# Fitting a helical minibinder to Exportin-4

A tryptophan, its broad indole ring projecting from a helix, marks one end of the site on Exportin-4 examined here. The starting design was a 73-residue minibinder with two helices. All structures and binding outcomes were predicted by computation, and none came from an experiment.

Target sequence: MMAAALGPPEVIAQLENAAKVLMAPPSMVNTEQRQHAEHIFLSFRKSKSPFAVCKHILETSKVDYVLFQAATAIMEAVVREWILLEKASIESLRTFLLTYVLQRPHKLWPVQFSLHC

Starting binder: MSKEKLKEFDEEQKKIAKEGEKAFKKTLSSDSKDSKKAFRAFLRKTFELLILLIELLLEDEEEEEEKKKKKKK

The predicted pose of the binder on its target:
């Protein structure tokens, strides 16, 4: 039996699809689908060393809930794994987050769903 | 960084995460721009808390490195 490892693009697609389920009206998704979507995010939050995946999420996703989950996952992973983190990795993450916040102030505040208004 | 400081940050993060989930659920029920703005405000706070945590970790690492240099002398 071959075990498939999910890379960052596949993880991002999985999370964005799960977010669509959570955002769907109750008439379009049943309780089992919604619970499965919630489990996907809970499992993602427990992943070890999610930093590379979360960086890709922050760089590519436009889904606010997925961005929120990525930021939360990074924080939880830092708290959980801080004694294992090398200083260079922490500094790289700091630089990434500062650059991200400073270079993309509107990406988190206004949603681009009105591009053609 | 001491385990006590990390525990305090973890507790604050969980509180903000719970409020963020509440704000997200309001965007599902109210479907208003005000509720979406409130959710984005929690997203911003999550990033701000994360940056603060990382700065504190870097400060602790600098202190530990200075202690190691003094012990080697």
């Amino acid at each position: 039996m071959m075990a498939a490892a999910l890379g960052p693009p596949e993880v991002i697609a999985q999370l964005e699809n799960a977010a669509k389920v959570l955002m769907a009206p109750p008439s379009m998704v049943n309780t089992e689908q919604r619970q499965h979507a919630e489990h996907i995010f809970l499992s993602f939050r427990k992943s070890k060393s999610p930093f590379a995946v979360c960086k890709h999420i922050l760089e590519t996703s436009k889904v606010d809930y997925v961005l929120f989950q990525a930021a939360t996952a990074i924080m939880e992973a830092v708290v959980r794994e801080w004694i294992l983190l090398e200083k260079a990795s922490i500094e790289s993450l700091r630089t990434f987050l500062l650059t991200y916040v400073l270079q993309r102030p509107h990406k988190l505040w206004p949603v681009q769903f009105s591009l053609h208004c | 960084m001491s385990k006590e400081k990390l525990k305090e940050f973890d507790e604050e993060q969980k509180k903000i995460a719970k409020e963020g989930e509440k704000a997200f659920k309001k965007t599902l029920s109210s479907d208003s721009k005000d509720s979406k703005k409130a959710f984005r405000a929690f997203l911003r706070k999550t990033f701000e808390l994360l940056i603060l945590l990382i700065e504190l970790l870097l400060e602790d690492e600098e202190e530990e490195e200075e202690k190691k240099k003094k012990k080697k002398k």

The binder's first helix ran from the target's Trp82 past Met75 to Tyr65 and Met23, while its second lay against Phe68, Ala71 and Leu97. Each round mutated the current lead, initially the starting design. Throughout, mutated residues are the binder's and their contact partners are the target's.

## Round 1

Phenylalanine went in place of Gln13, which touched the target's Met75 and Glu76, and leucine in place of Thr46, which touched Ala71. Predicted affinity held level, and the mutations were dropped. Phe13 met Thr72 and Met75 and Leu46 met Phe68, apparently trading old contacts for comparable ones.

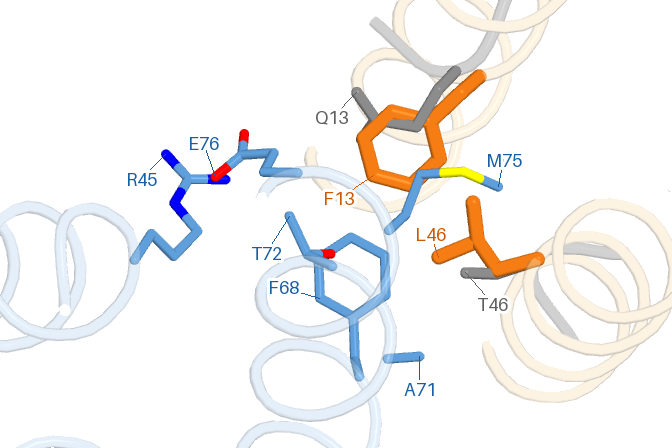
Phenylalanine at 13 and leucine at 46 near Phe68, Ala71, Thr72, Met75 and Glu76, with old side chains gray, new ones orange and target residues blue. The close-ups each come from a single predicted structure, whose polar contacts are dashed; some don't hold up in repeat predictions, and the text doesn't count them.

## Round 2

The binder received leucine in place of Arg40, which was salt-bridged to the target's Asp64, and valine in place of both Leu43 (against Leu67, Phe68 and Leu108) and Ile54 (against Leu93 and Arg94). The modelled interaction got much stronger, and this became the current lead. Leu40 still touched Asp64, Val43 kept Phe68, Val54 kept its partners, and the binder's Phe9 reached Met75. Smaller side chains may have let the helices settle better, though no mutation could be credited alone.

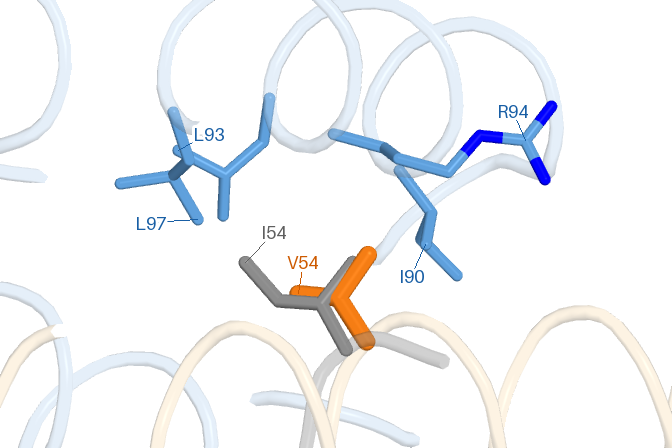
Valine in place of Ile54, beside the target's Ile90, Leu93, Arg94 and Leu97.

## Round 3

This round put phenylalanine in place of Leu28, isoleucine in place of Leu49 and asparagine in place of Glu65. The leucines had touched the target's Met23 and Met75 respectively, and the glutamate had paired with Lys87. A large predicted loss ruled the variant out. Phe28 added Leu22 and Ile49 kept Met75, but Asn65 had no steady partner, making the broken salt bridge a plausible cause.

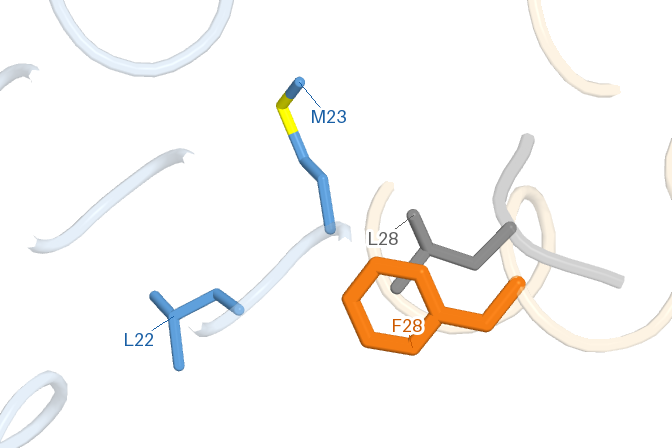
Phenylalanine in place of Leu28, with the target's Leu22 and Met23.

## Round 4

Methionine was tried in place of Phe24 (on the target's Met23 and Tyr65), tyrosine in place of Leu58 (on Ile90, Glu91 and Arg94), and serine in place of Glu62, which grazed Lys87. The variant came out far behind in the prediction and was discarded. Met24 kept only Tyr65, Tyr58 only Arg94, and Ser62 nothing steady, suggesting that packing loosened at both ends of the site.

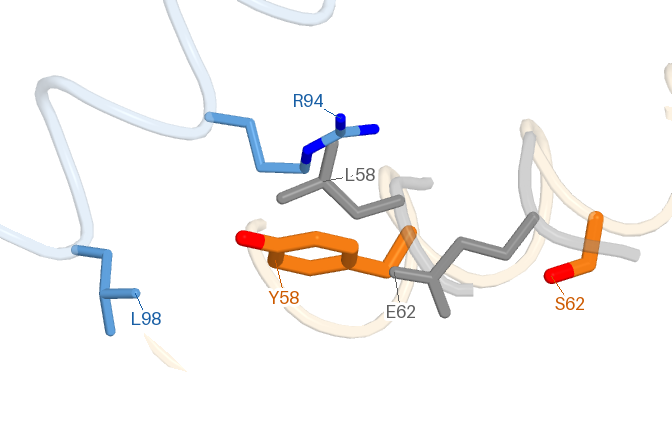
Tyrosine at 58 and serine at 62 near the target's Arg94 and Leu98, with the old binder laid onto the new pose.

## Round 5

Leucine again went in place of Thr46, on the target's Ala71, now with valine in place of Glu62, near Lys87. Predicted affinity fell, so neither was kept. Leu46 added Phe68, Val62 had no steady contact, and the binder's Gln13 lost its hydrogen bond to Glu76. Since Leu46 had been tolerated in round 1, losing the acid near Lys87 may have mattered more.

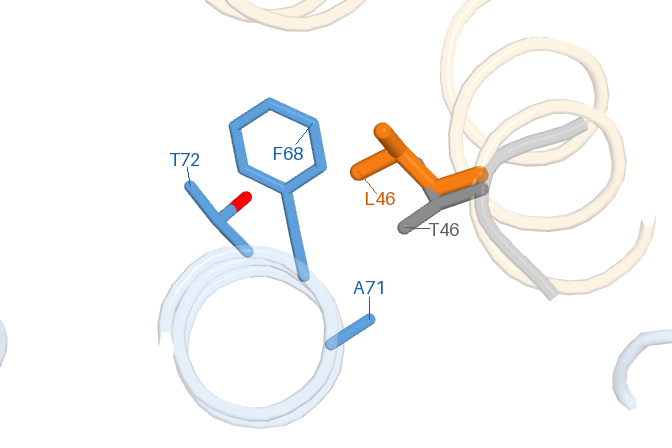
Leucine in place of Thr46, with the target's Phe68, Ala71 and Thr72.

## Round 6

Aspartate went in place of Phe24, which lay on the target's Met23 and Tyr65, and glutamine in place of Glu65, the partner of Lys87. The result, expected to be a much weaker binder, was set aside. Asp24 lost Met23, Gln65 lost the salt bridge, and the binder's Glu21 released Tyr65. A carboxylate probably suited this nonpolar patch poorly, and an amide could not supply the charge for Lys87.

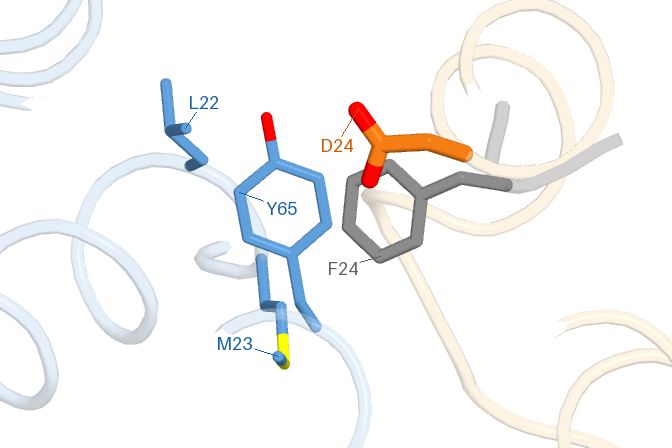
Aspartate in place of Phe24, near the target's Leu22, Met23 and Tyr65.

## Round 7

The mutations were aspartate in place of Ile51, which touched the target's Leu97 and Leu98, and proline in place of Leu57, which touched Trp82 and Ile90. The prediction barely moved, and the current lead stood. Asp51 formed a salt bridge with Arg104, perhaps offsetting lost packing. Pro57 only brushed Trp82, and the contacts did not explain why a helix breaker was tolerated.

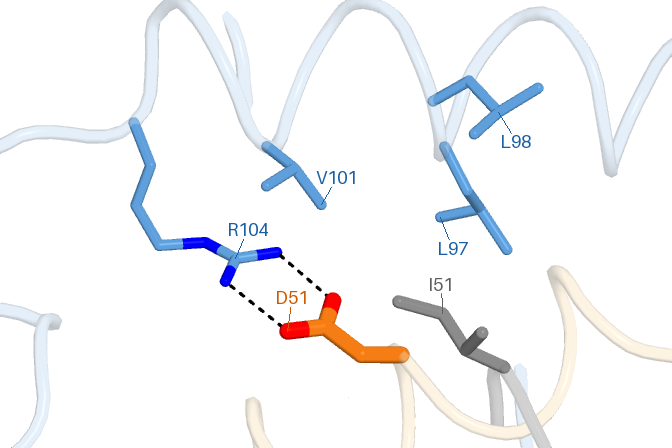
Aspartate in place of Ile51, among the target's Leu97, Leu98, Val101 and Arg104.

## Round 8

Leucine was introduced in place of Phe9, on the target's Met75, and arginine in place of Lys33, which had no steady partner. With no clear change in predicted affinity, neither was retained. Leu9 hardly reached Met75 and Arg33 stayed unengaged, so the ring's contact seemed dispensable.

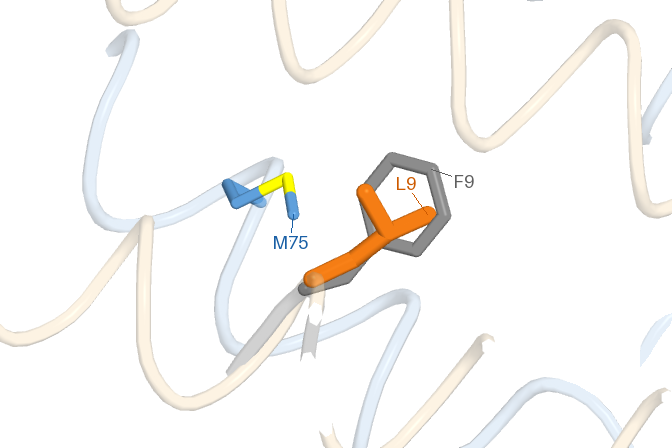
Leucine in place of Phe9, beside the target's Met75.

## Round 9

This variant had methionine in place of Arg44 (on the target's Leu108), glutamate in place of Leu57 (on Trp82 and Ile90), and tyrosine in place of Leu58 (on Ile90, Glu91 and Arg94). The modelled interaction weakened sharply, and the current lead stayed. Met44 added Trp109 and Pro110, while Glu57 kept its partners but brought charge to nonpolar neighbours. Tyr58 again lost Ile90, hinting that the ring fitted poorly.

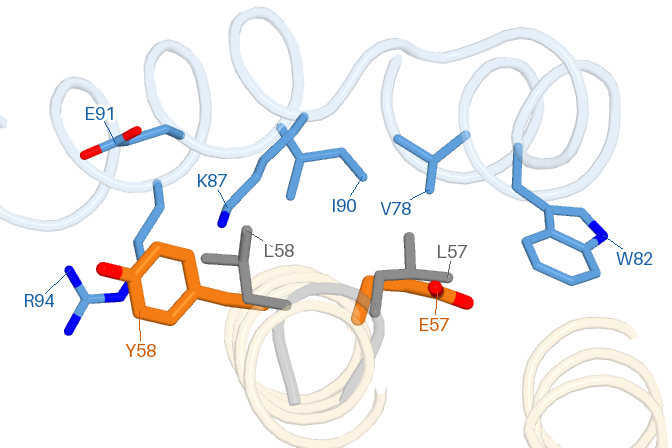
Tyrosine at 58 and glutamate at 57, with the target's Trp82, Lys87, Ile90, Glu91 and Arg94.

## Round 10

Lysine went in place of Ala17, which barely reached the target's Arg45, Phe68 and Thr72, and proline in place of Leu58, on Ile90, Glu91 and Arg94. Predicted affinity dropped steeply, and both were rejected. Lys17 paired with Glu76 but sat near the like charge of Arg45, and Pro58 kept only Ile90. Repulsion, lost packing or helix distortion could each have contributed.

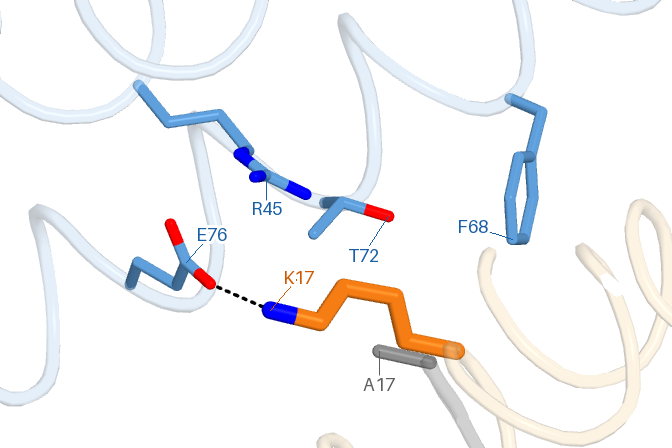
Lysine in place of Ala17, with the target's Arg45, Phe68, Thr72 and Glu76.

## Round 11

The binder took methionine in place of Leu6 (on the target's Val79 and Trp82), phenylalanine in place of Val43 (on Phe68), and arginine in place of Leu50 (among Ile74, Met75, Val78 and Leu97). It fell far behind in the prediction and was abandoned. No reliable binding arrangement emerged, so the cause remained uncertain, though burying arginine in a hydrophobic pocket was a likely culprit.

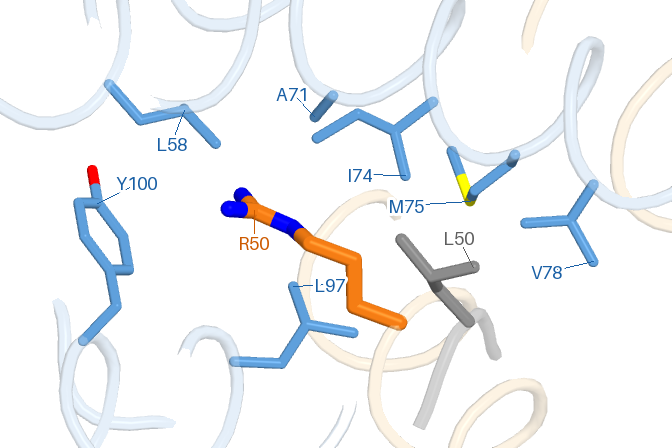
Arginine in place of Leu50, with the target's Ile74, Met75, Val78 and Leu97.

## Round 12

Isoleucine went in place of Phe24 (on the target's Met23 and Tyr65), methionine in place of Arg44 (on Leu108), and serine in place of Phe47, which nestled among the target's Leu58, Ala71, Leu97, Tyr100 and Val101. The predicted loss was large, leaving the current lead unchanged. Again the binder could not be placed with confidence. Serine would presumably leave the pocket of Phe47 empty, although the other mutations may have shared the blame.

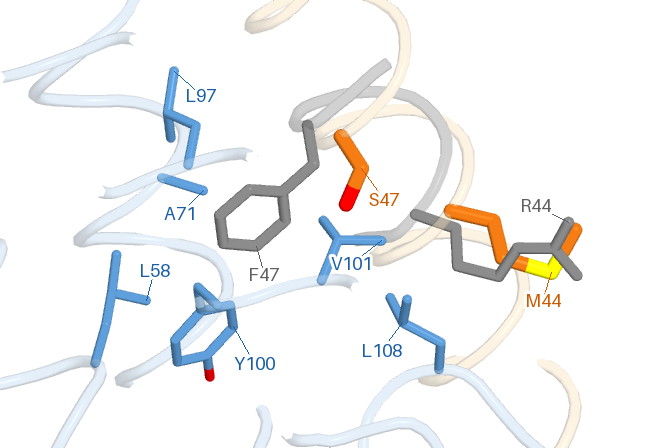
Serine at 47 and methionine at 44 near the target's Leu58, Leu97, Tyr100 and Leu108, with the variant laid onto the earlier pose.

## Round 13

Isoleucine was tested in place of Phe9, on the target's Met75, with valine in place of Leu28, on Met23. The modelled interaction was about as strong as before, and neither was adopted. Ile9 skimmed Met75 and Val28 kept Met23, suggesting that smaller nonpolar residues sufficed at both positions.

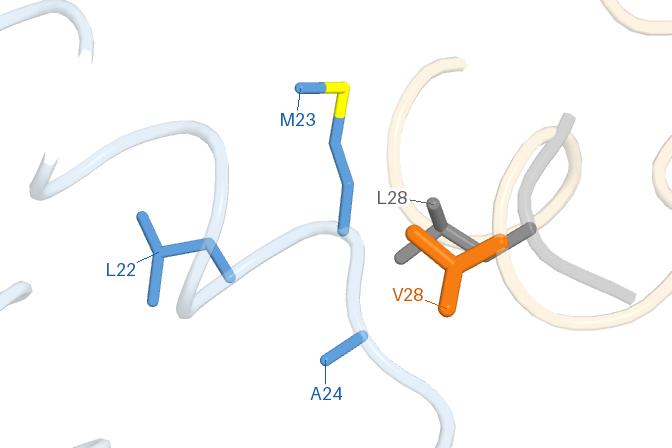
Valine in place of Leu28, near the target's Leu22, Met23 and Ala24.

## Round 14

Tyrosine went in place of Ala17, which scarcely touched the target's Arg45, Phe68 and Thr72, and threonine in place of Glu55, which was salt-bridged to Arg94. Predicted affinity rose, making this the current lead. Tyr17 rested against Arg45, Phe68 and Thr72 and hydrogen-bonded to Arg45 and Gln69, while Thr55 largely withdrew from Arg94. The tyrosine probably filled vacant space without lysine's repulsion, though it was never tested alone.

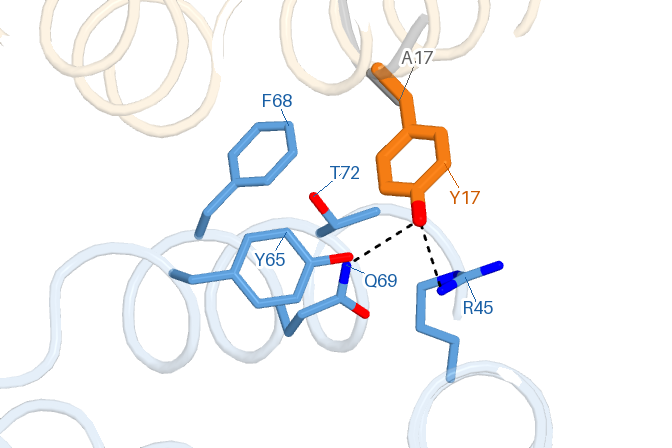
Tyrosine in place of Ala17, with the target's Arg45, Phe68, Gln69 and Thr72.

## Round 15

This round brought glutamate in place of Asp10 (on the target's Val79), arginine in place of Gln13 (on Met75), and methionine in place of the unengaged Glu61. The variant drew level in the prediction and was not kept. Arg13 paired with Glu76 and Met61 reached Lys87 and Ile90, while Glu10 eased away from Val79. The added contacts, perhaps too exposed, brought no net benefit.

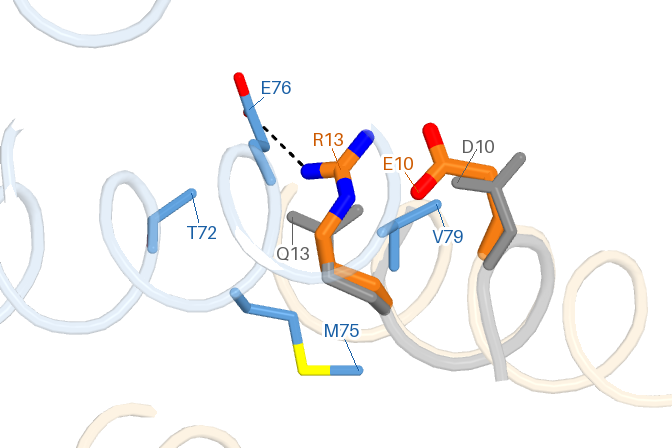
Arginine at 13 and glutamate at 10, with the target's Met75, Glu76 and Val79.

## Round 16

Valine went in place of Met1 (on the target's Trp82), tryptophan in place of Arg44 (touching Trp109 and hydrogen-bonded to the Leu108 backbone), and tyrosine in place of Thr46 (on Ala71). A large predicted loss eliminated the variant. Val1 kept Trp82, Trp44 turned to Tyr100, Val101 and Arg104, and Tyr46 spread over Phe68, Ala71, Thr72 and Met75, hydrogen-bonding to Thr72. The rings may have wedged the binder out of position, since its Val43 lost Leu108 and its Phe47 lost Trp109.

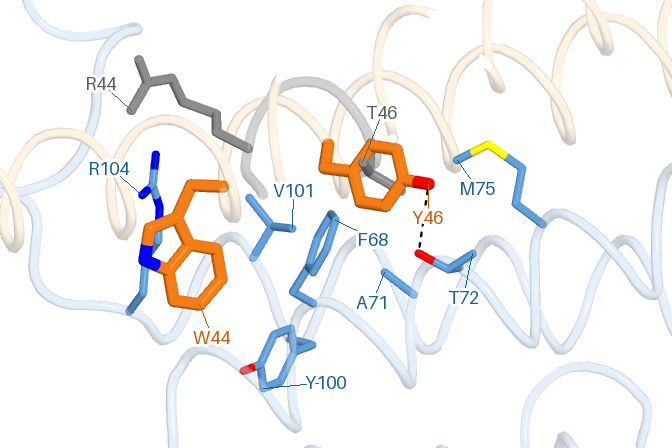
Tryptophan at 44 and tyrosine at 46, with the target's Phe68, Thr72, Tyr100 and Arg104.

## Round 17

The binder carried arginine in place of Gln13, valine in place of Leu28 and alanine in place of Thr46, at positions touching the target's Met75, Met23 and Ala71 respectively. Predicted affinity was essentially unchanged, as was the current lead. Arg13 again paired with Glu76, Val28 held Met23, and Ala46 touched Phe68, suggesting that a small residue sufficed at 46.

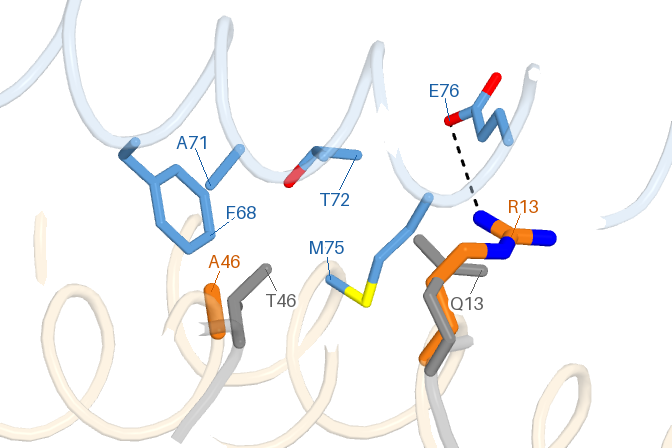
Arginine at 13 and alanine at 46, with the target's Phe68, Ala71, Met75 and Glu76.

## Round 18

Isoleucine went in place of Glu21, which hydrogen-bonded to the target's Tyr65 and Gln69, and arginine in place of Lys25, which lacked a steady partner. Neither a predicted gain nor a loss followed, and both were dropped. Ile21 lay against Tyr65 and Phe68, possibly making up for the hydrogen bonds, while Arg25 just grazed Glu38.

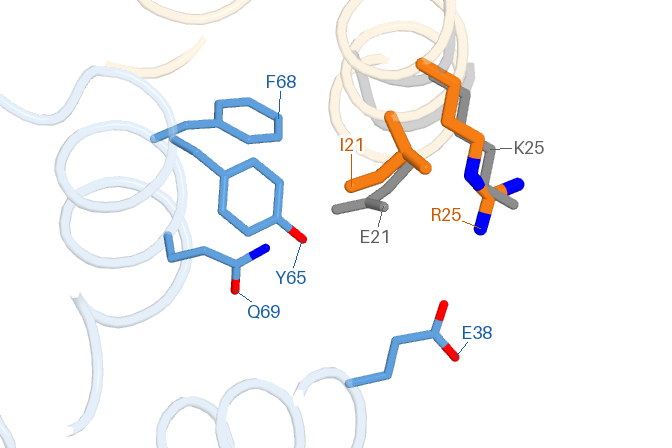
Isoleucine at 21 and arginine at 25, with the target's Glu38, Tyr65, Phe68 and Gln69.

## What the target asks of a binder

The best design came from round 14 and carried Tyr17, Leu40, Val43, Val54 and Thr55. It was expected to be a much stronger binder than the starting design, with a confidently modelled interface.

Final binder: MSKEKLKEFDEEQKKIYKEGEKAFKKTLSSDSKDSKKAFLAFVRKTFELLILLVTLLLEDEEEEEEKKKKKKK

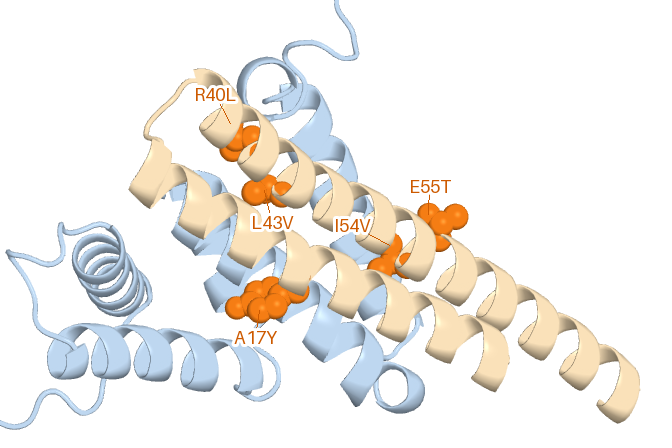
The final complex, with the target pale blue, the binder pale orange and side chains that differ from the start as orange spheres.

Because mutations came in groups, the preferences at single positions remained inferences. The predictions favored a hydrophobic core, with the binder's Phe47 in the pocket by the target's Leu97 and Tyr100, and its Leu50 against Ile74 and Met75. They also favored the binder's Phe24 on Met23 and Tyr65, its Leu58 on Ile90, and compact nonpolar residues at 40, 43 and 54. Among polar contacts, they favored the binder's Tyr17 facing Arg45 and Gln69, its Arg44 by Leu108, and its acids at 62 and 65 near Lys87.

Binder positions 9, 13, 21, 28 and 51 tolerated change. The predictions counselled against charge at 24 or 50, a small polar residue at 47, lysine at 17, large rings at 43, 44 or 46, and tyrosine or proline at 58.